# A helical minibinder against the outer membrane lipoprotein Blc

The starting design was a 77-residue minibinder of three helices, set against the outer membrane lipoprotein Blc.

Target sequence: MRRSSMLLLLTLAVHGSAGASDSRAALPRADTVDVPRFMGDWYVIAHIPTRPERSAYDAVESYALRPDGRIQTTFTFRKGSFQAPLKSMHPIGQVAKEGNGALWRMQFFWPFKAEYVIAWRDAAYTQTIVARSKRDYVWYMARTPQVSDADYQQAVERIAAMGYDVTQLRRVPQSAR

Starting binder: MNIYERQMTVEIMMEQLAALGTPEGREAAAALQRFLDELDRHADANPDTQDYTPAQMREFQRLLRQHDAAVEAARRR

The predicted pose of the binder on its target:
């Protein structure tokens, strides 16, 4: 399929934020993200999900740096139960020049790219919140499949402070230890 | 590509069309929304779905042409 010729038009539309509400609070971003340190496996602890993820179990997002500086993402999940077959998505991430490593673009199908903001991560890179300026989707992720109740509550408070409706937040069942 | 990556692609296309702020963009996004809803119903009824059916592929190609037309119309404004 010949979709290459449309990239420039979409890129201009995506990069042009003209017409966005001037009263919209800016989404927080982590001050810096050391991209190599962010790589590896992240268990999804809770999310406000995209359409494919609405019933996800055992959701894991894995990141690996490519030689060209892009990020190979492998997102795996089971739909509806721990017994469901494993499904996957493999978008390619691009770290934007601005944002000090915290602002990425995710591409599932060229040339369409989606915003992906590392809004928060702890100093040890063991927990993170990935968010979007629209406040449509959010992911709370950790290096472990479980987190303490205190950590979970703090993550919910951070997500609420970012402007999300946390009544939409879903805990992702995880079978791994 | 699998059906989940197809769903994400359609959602991203809709987001970008809405950002155009034009009637053509809104119309194309609404058409994609209807397609996405039909895609979801089909996938729910057919849990072994891995990709578009031939009919879904033809419809997606039509919607992609509509998307491109909306982008071109917005550029000319």
């Amino acid at each position: 399929m010949r979709r290459s010729s449309m990239l420039l038009l979409l890129t201009l539309a995506v990069h042009g934020s003209a017409g966005a509400s001037d009263s919209r609070a800016a989404l927080p971003r982590a001050d810096t993200v050391d991209v190599p340190r962010f790589m590896g496996d992240w268990y999804v602890i809770a999310h406000i999900p995209t359409r494919p993820e609405r019933s996800a179990y055992d959701a894991v997002e894995s990141y690996a740096l490519r030689p060209d500086g892009r990020i190979q993402t492998t997102f795996t999940f089971r739909k509806g139960s721990f017994q469901a077959p494993l499904k996957s998505m493999h978008p390619i991430g691009q770290v934007a020049k601005e944002g000090n490593g915290a602002l990425w673009r995710m591409q599932f199908f060229w040339p369409f790219k989606a915003e992906y903001v590392i809004a928060w991560r702890d100093a040890a890179y063991t927990q993170t919140i990935v968010a979007r300026s629209k406040r449509d989707y959010v992911w709370y992720m950790a290096r472990t499949p479980q987190v303490s109740d205190a950590d979970y509550q703090q993550a919910v408070e951070r997500i609420a402070a970012m402007g999300y409706d946390v009544t939409q937040l879903r805990r992702v069942p995880q079978s791994a230890r | 590509m699998n059906i989940y990556e197809r769903q994400m692609t359609v959602e991203i296309m809709m987001e970008q069309l809405a950002a155009l702020g034009t009637p053509e963009g809104r119309e194309a996004a609404a058409a994609l929304q209807r397609f996405l809803d039909e895609l979801d119903r089909h996938a729910d009824a057919n849990p072994d779905t891995q990709d578009y059916t031939p009919a879904q592929m033809r419809e997606f190609q039509r919607l992609l042409r509509q998307h491109d037309a909306a982008v071109e119309a917005a550029r000319r404004r």

Helix 1 supplied most of the interface, laying Tyr4, Met8 and Ile12 across a hydrophobic surface that included Blc's Pro52, Met89, Phe108 and Phe112. Acidic side chains on helices 1 and 2 met the target's Arg51, and helix 3 rested against its Phe112. All structures and binding changes described here were predicted by computation, and none was observed experimentally.

## The binder's loop and the surface around Blc's Arg51

Trial 1 made the replacements T49S/A73L, in the loop after helix 2 and in helix 3. Neither Thr49 nor Ala73 had a lasting target contact. The predicted effect on binding was to strengthen it, and this variant became the parent sequence, the base for further replacements. The backbone of Ser49 hydrogen-bonded to Blc's Lys87, and neighbouring Gln50 engaged the target's Lys87 and Ser88, while Leu73 stayed clear. The loop may have settled closer to Blc, though this trial alone could not apportion credit.

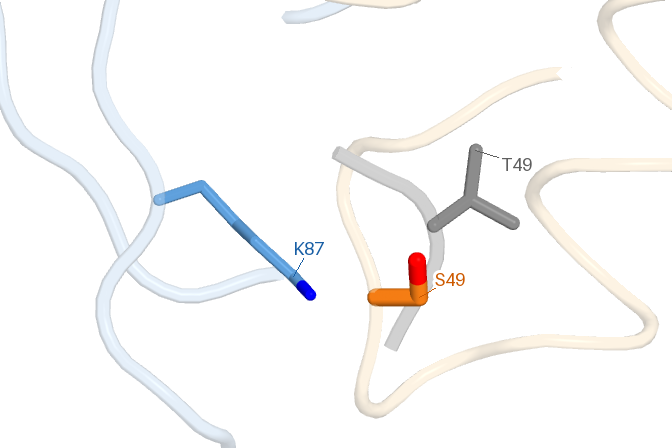
T49S near Blc's Lys87, with the old binder laid onto the new pose, the old side chain gray, the new one orange and the target residue blue. The close-ups each come from a single predicted structure, whose polar contacts are dashed; the description keeps to bonds found in a majority of the models.

Trial 2 tested E11Q in helix 1, where Glu11 formed a salt bridge with Blc's Arg51 and a hydrogen bond to its Tyr137. For this variant, the modelled interface bound far worse, and the replacement was dropped. Gln11 kept the hydrogen bond but lost the bridge, the pose shifted, and the binder's Glu15 lost its bridge to Blc's Lys134. Removing a negative charge beside this basic surface was the likely cost.

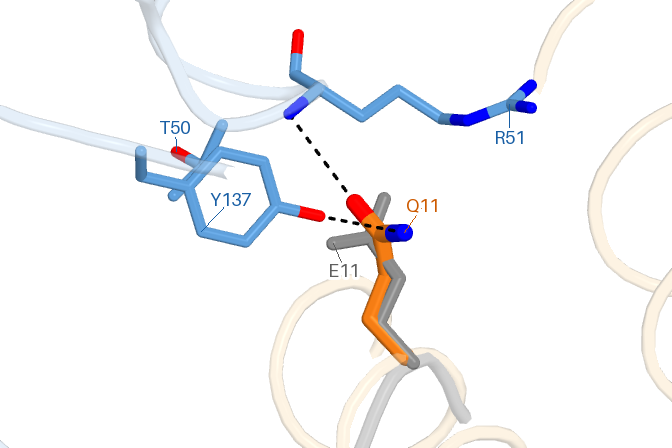
E11Q with Blc's Thr50, Arg51 and Tyr137, the old binder overlaid on the new pose.

Trial 3 introduced Q7M in helix 1, where Gln7 lay against Blc's Pro52. With the binder carrying Q7M, its affinity was expected to rise, and the replacement entered the parent sequence. Met7 reached both Arg51 and Pro52 of the target, and the binder's Asp40 and Asp44 gained salt bridges to Blc's Arg54. A flexible, nonpolar side chain probably suited the proline ring and the arginine's aliphatic stem better than an amide did.

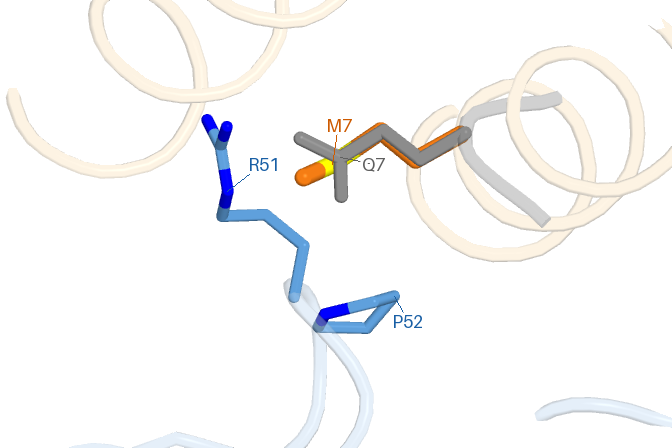
Q7M beside Blc's Arg51 and Pro52.

Trial 4 made D40E in helix 2, where Asp40 leaned on Blc's Arg51 and formed salt bridges with it and Arg54. Following D40E, the binder was predicted to bind about as strongly as before, so Asp40 stayed. Glu40 kept the same partners, although the binder's Asp44 lost its bridges to Blc's Arg54 and Lys79. Either acid appeared able to serve the arginines.

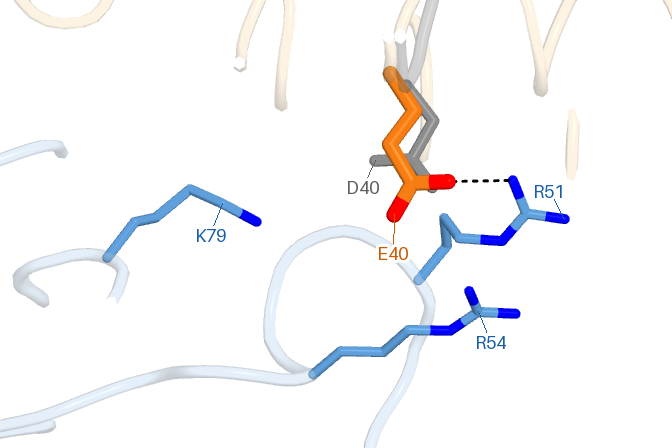
D40E among Blc's Arg51, Arg54 and Lys79.

## The faces of helices 1 and 3

Trial 5 combined R6M/E11D in helix 1. Arg6 only grazed Blc's Phe109, while Glu11 by then hydrogen-bonded to the target's Tyr137 and Arg51 backbone. What the pair did to computed binding was strengthen it, and both joined the parent sequence. Met6 made no stable contact. Asp11 gave up the backbone bond but kept the one to Tyr137 and also nestled against that residue. A shorter acid may have fitted better, or losing Arg6 may have eased repulsion from a basic site, but the two were never tested apart.

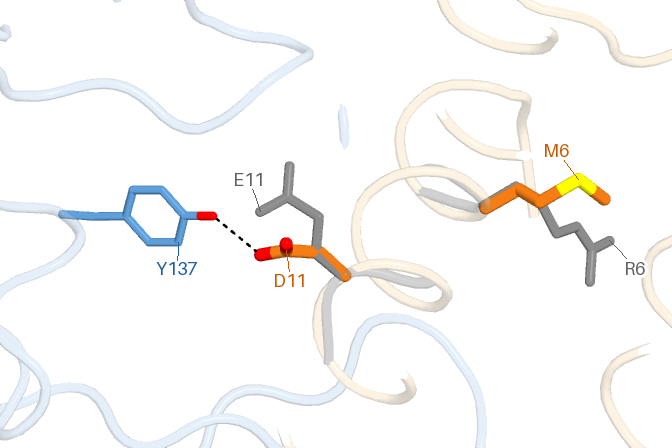
R6M/E11D with Blc's Tyr137, the old binder overlaid on the new pose.

Trial 6 tested I12V in helix 1, where Ile12 touched Blc's Phe108, Phe112, Lys113 and Ala114. For this variant, the predicted interface bound much the same, and Ile12 was retained. Val12 no longer reached Phe108 or Lys113, but the binder's Gln16 met Phe112 and its Glu15 again bridged to Blc's Lys134, perhaps offsetting the smaller side chain.

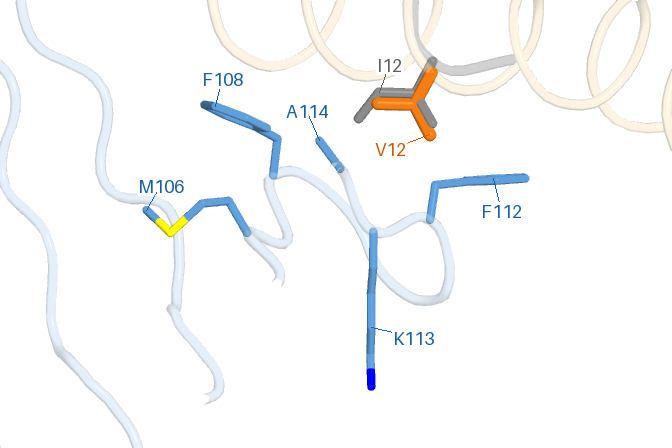
I12V among Blc's Met106, Phe108, Phe112, Lys113 and Ala114.

Trial 7 made the reversion L73A in helix 3, where Leu73 had no persistent target contact. With alanine restored, affinity was expected to hold about steady, and the parent sequence kept Leu73. Ala73 was equally uninvolved, which suggested that T49S had supplied the gain in trial 1.

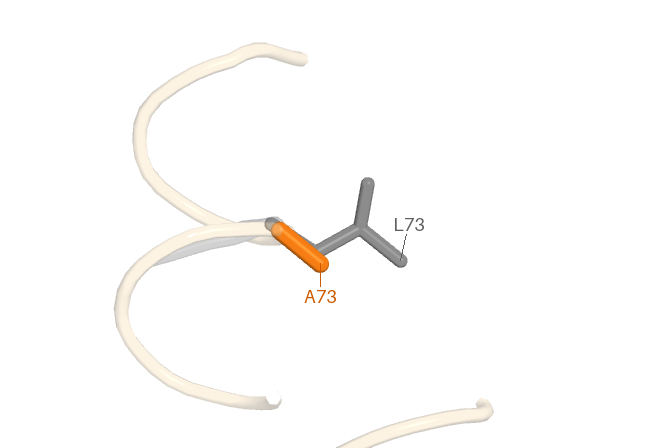
L73A, with no target residue near enough to draw.

Trial 8 paired N2Q/L64E. Asn2, just before helix 1, hydrogen-bonded to the backbone of Blc's Ser88, and Leu64 in helix 3 rested on its Phe112. Following these replacements, the modelled binder bound about as strongly as before, and neither was kept. Gln2 made the same hydrogen bond, and Glu64 still touched Phe112 while adding a salt bridge to Blc's Arg3. Preserving the old contacts probably explained the tolerance.

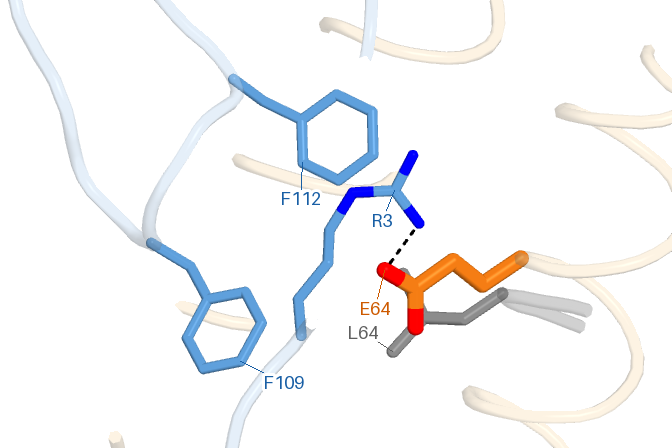
L64E with Blc's Arg3, Phe109 and Phe112.

Trial 9 introduced Y4W/M8F in helix 1. Tyr4 lay against Blc's Pro52, Phe77, Lys79, Lys87 and Met89, and Met8 against its Thr50, Pro52, Met89 and Phe108. The predicted effect was to weaken binding greatly, and the parent sequence stood. Trp4 lost Pro52, while Phe8 kept the old partners and added Blc's Glu53. The binder's Met7 and Asp44 parted from the target's Arg51 and Arg54, respectively. Bulkier rings may have disturbed a close fit, though either replacement could have been responsible.

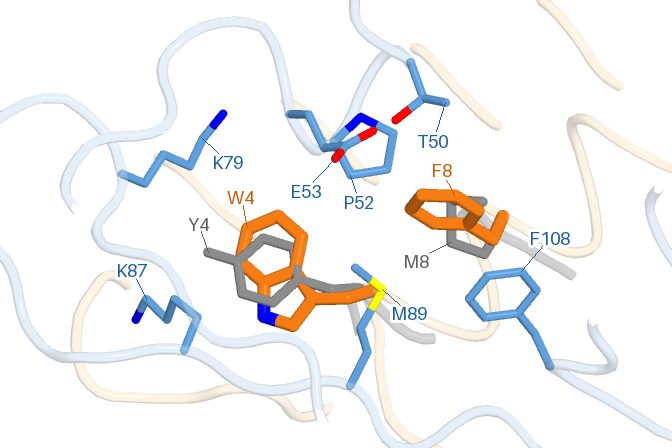
Y4W/M8F among Blc's Thr50, Pro52, Glu53, Lys79, Lys87, Met89 and Phe108.

## The flanking helices and their connecting loop

Trial 10 made H67Y/V71K in helix 3, where His67 touched Blc's Phe112 and Val71 had no regular partner. For this variant, the computed interface bound about equally well, and the pair was set aside. Tyr67 stayed on Phe112 and Lys71 found no lasting contact, so one ring seemed simply to stand in for another.

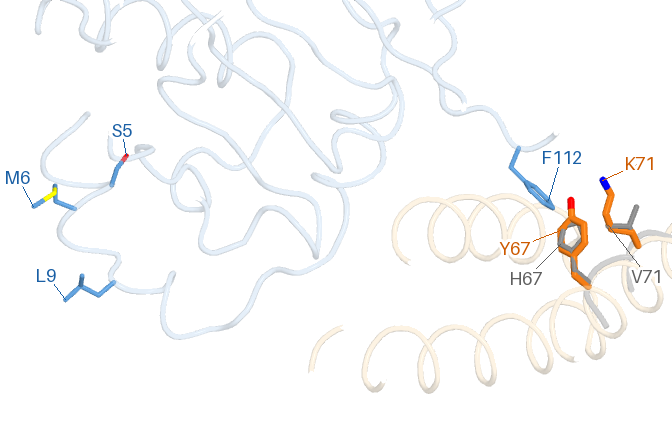
H67Y/V71K with Blc's Ser5, Met6, Leu9 and Phe112.

Trial 11 combined D40V/F60Y. Asp40 in helix 2 bridged to Blc's Arg51 and Arg54, and Phe60 in helix 3 lay on its Phe109. With the binder carrying both, affinity was expected to fall sharply, and neither was adopted. Val40 still touched Arg51 but could form no salt bridges, and the binder's Asp44 also lost Arg54. Tyr60 kept Phe109 and added a hydrogen bond to the backbone of Blc's Trp110. The missing charge was the likelier cause, although no variant isolated it.

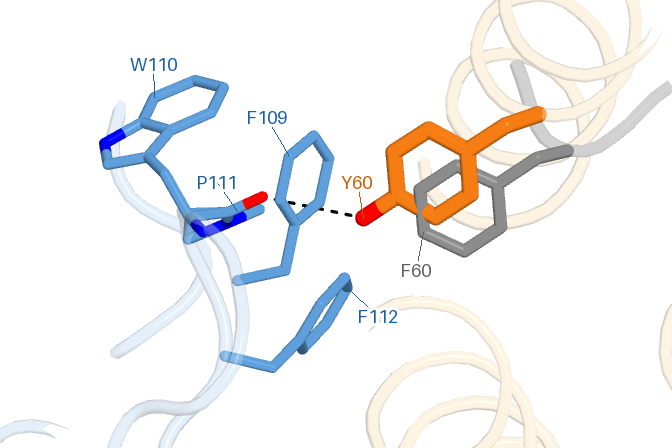
F60Y beside Blc's Phe109, Trp110, Pro111 and Phe112.

Trial 12 tested L36D/D48W. Leu36 in helix 2 leaned on Blc's Arg51, and Asp48 in the loop brushed its Pro85 and Lys87. Following the replacements, the binder was predicted to bind about as tightly as before, leaving the parent sequence unchanged. Asp36 formed a salt bridge with Arg51 and Trp48 settled on Pro85. The contacts did not explain why these additions brought no gain.

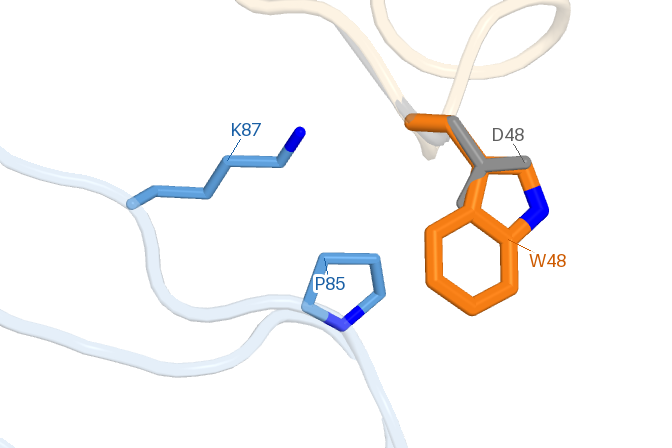
D48W beside Blc's Pro85 and Lys87.

Trial 13 made D48G/Q50E in the loop. Asp48 lightly touched Blc's Pro85 and Lys87, while Gln50 lay along that lysine and hydrogen-bonded to the target's Ser88 backbone. What the pair did to modelled binding was leave it essentially as it was, and it was not carried forward. Gly48 skimmed Lys87, and Glu50 reproduced the glutamine's contacts without a new salt bridge. The side chain at position 48 appeared to matter little.

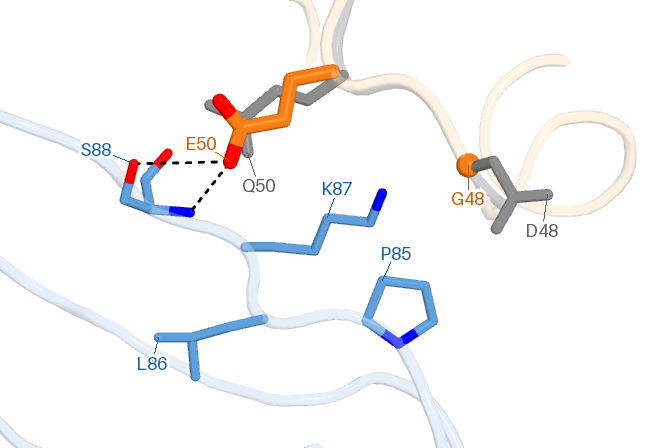
D48G/Q50E along Blc's Pro85, Leu86, Lys87 and Ser88.

Trial 14 introduced V71I in helix 3, where Val71 had no sustained target contact. For this variant, the predicted interface bound much as before, and Val71 remained. Ile71 also lacked a steady partner, so its extra carbon probably had little to act on.

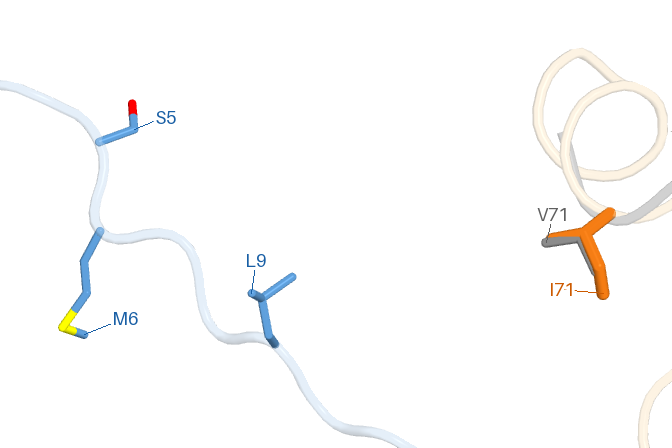
V71I with Blc's Ser5, Met6 and Leu9.

Trial 15 paired Y52F/H67Y. Tyr52 in the loop made no consistent target contact, and His67 in helix 3 rested on Blc's Phe112. With both in the binder, affinity was expected to stay roughly level, and the parent sequence was retained. The pose shifted, but Phe52 remained uninvolved and Tyr67 held Phe112, again suggesting that either ring could serve at position 67.

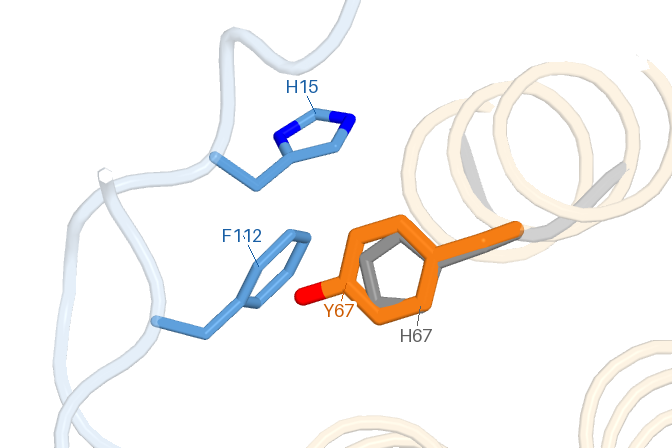
H67Y with Blc's His15 and Phe112, the old binder overlaid on the new pose.

## The whole interface

The best design was the one reached in trial 5, carrying R6M/Q7M/E11D/T49S/A73L. It was predicted to bind far better than the starting design, with a confidently modelled interface.

Final binder: MNIYEMMMTVDIMMEQLAALGTPEGREAAAALQRFLDELDRHADANPDSQDYTPAQMREFQRLLRQHDAAVELARRR

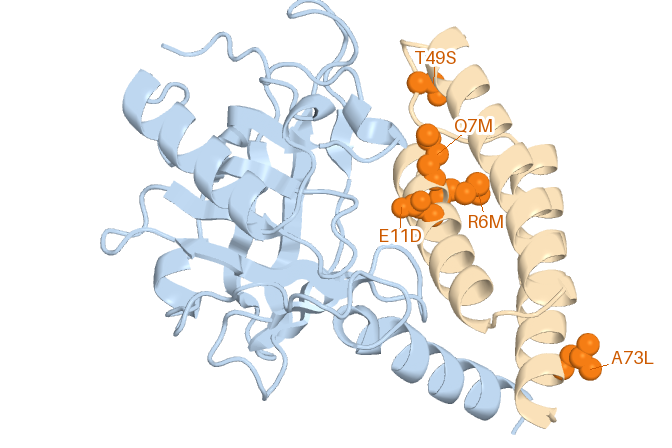
The final complex, with Blc pale blue, the binder pale orange and the side chains that differ from the start as orange spheres.

The predictions favored a binder whose helix 1 carried the interface, with Tyr4, Met7, Met8 and Ile12 covering Blc's hydrophobic surface from Pro52 and Met89 to Phe108 and Phe112. Position 7 did better with methionine than glutamine, and position 12 accepted either isoleucine or valine. Around this core, they favored acids facing the target's basic residues: aspartate or glutamate at binder positions 11 and 40, accompanied by salt bridges from Glu15, Asp37 and Asp44, which were never varied. Serine appeared preferable to threonine at position 49, where the loop ran along Blc's Lys87.

The changes to avoid, by these predictions, were neutralizing position 11, enlarging positions 4 and 8 together, and combining D40V with F60Y. Binder positions 48, 67, 71 and 73 tolerated the alternatives tried, and extra contacts at the rim did not by themselves raise predicted affinity.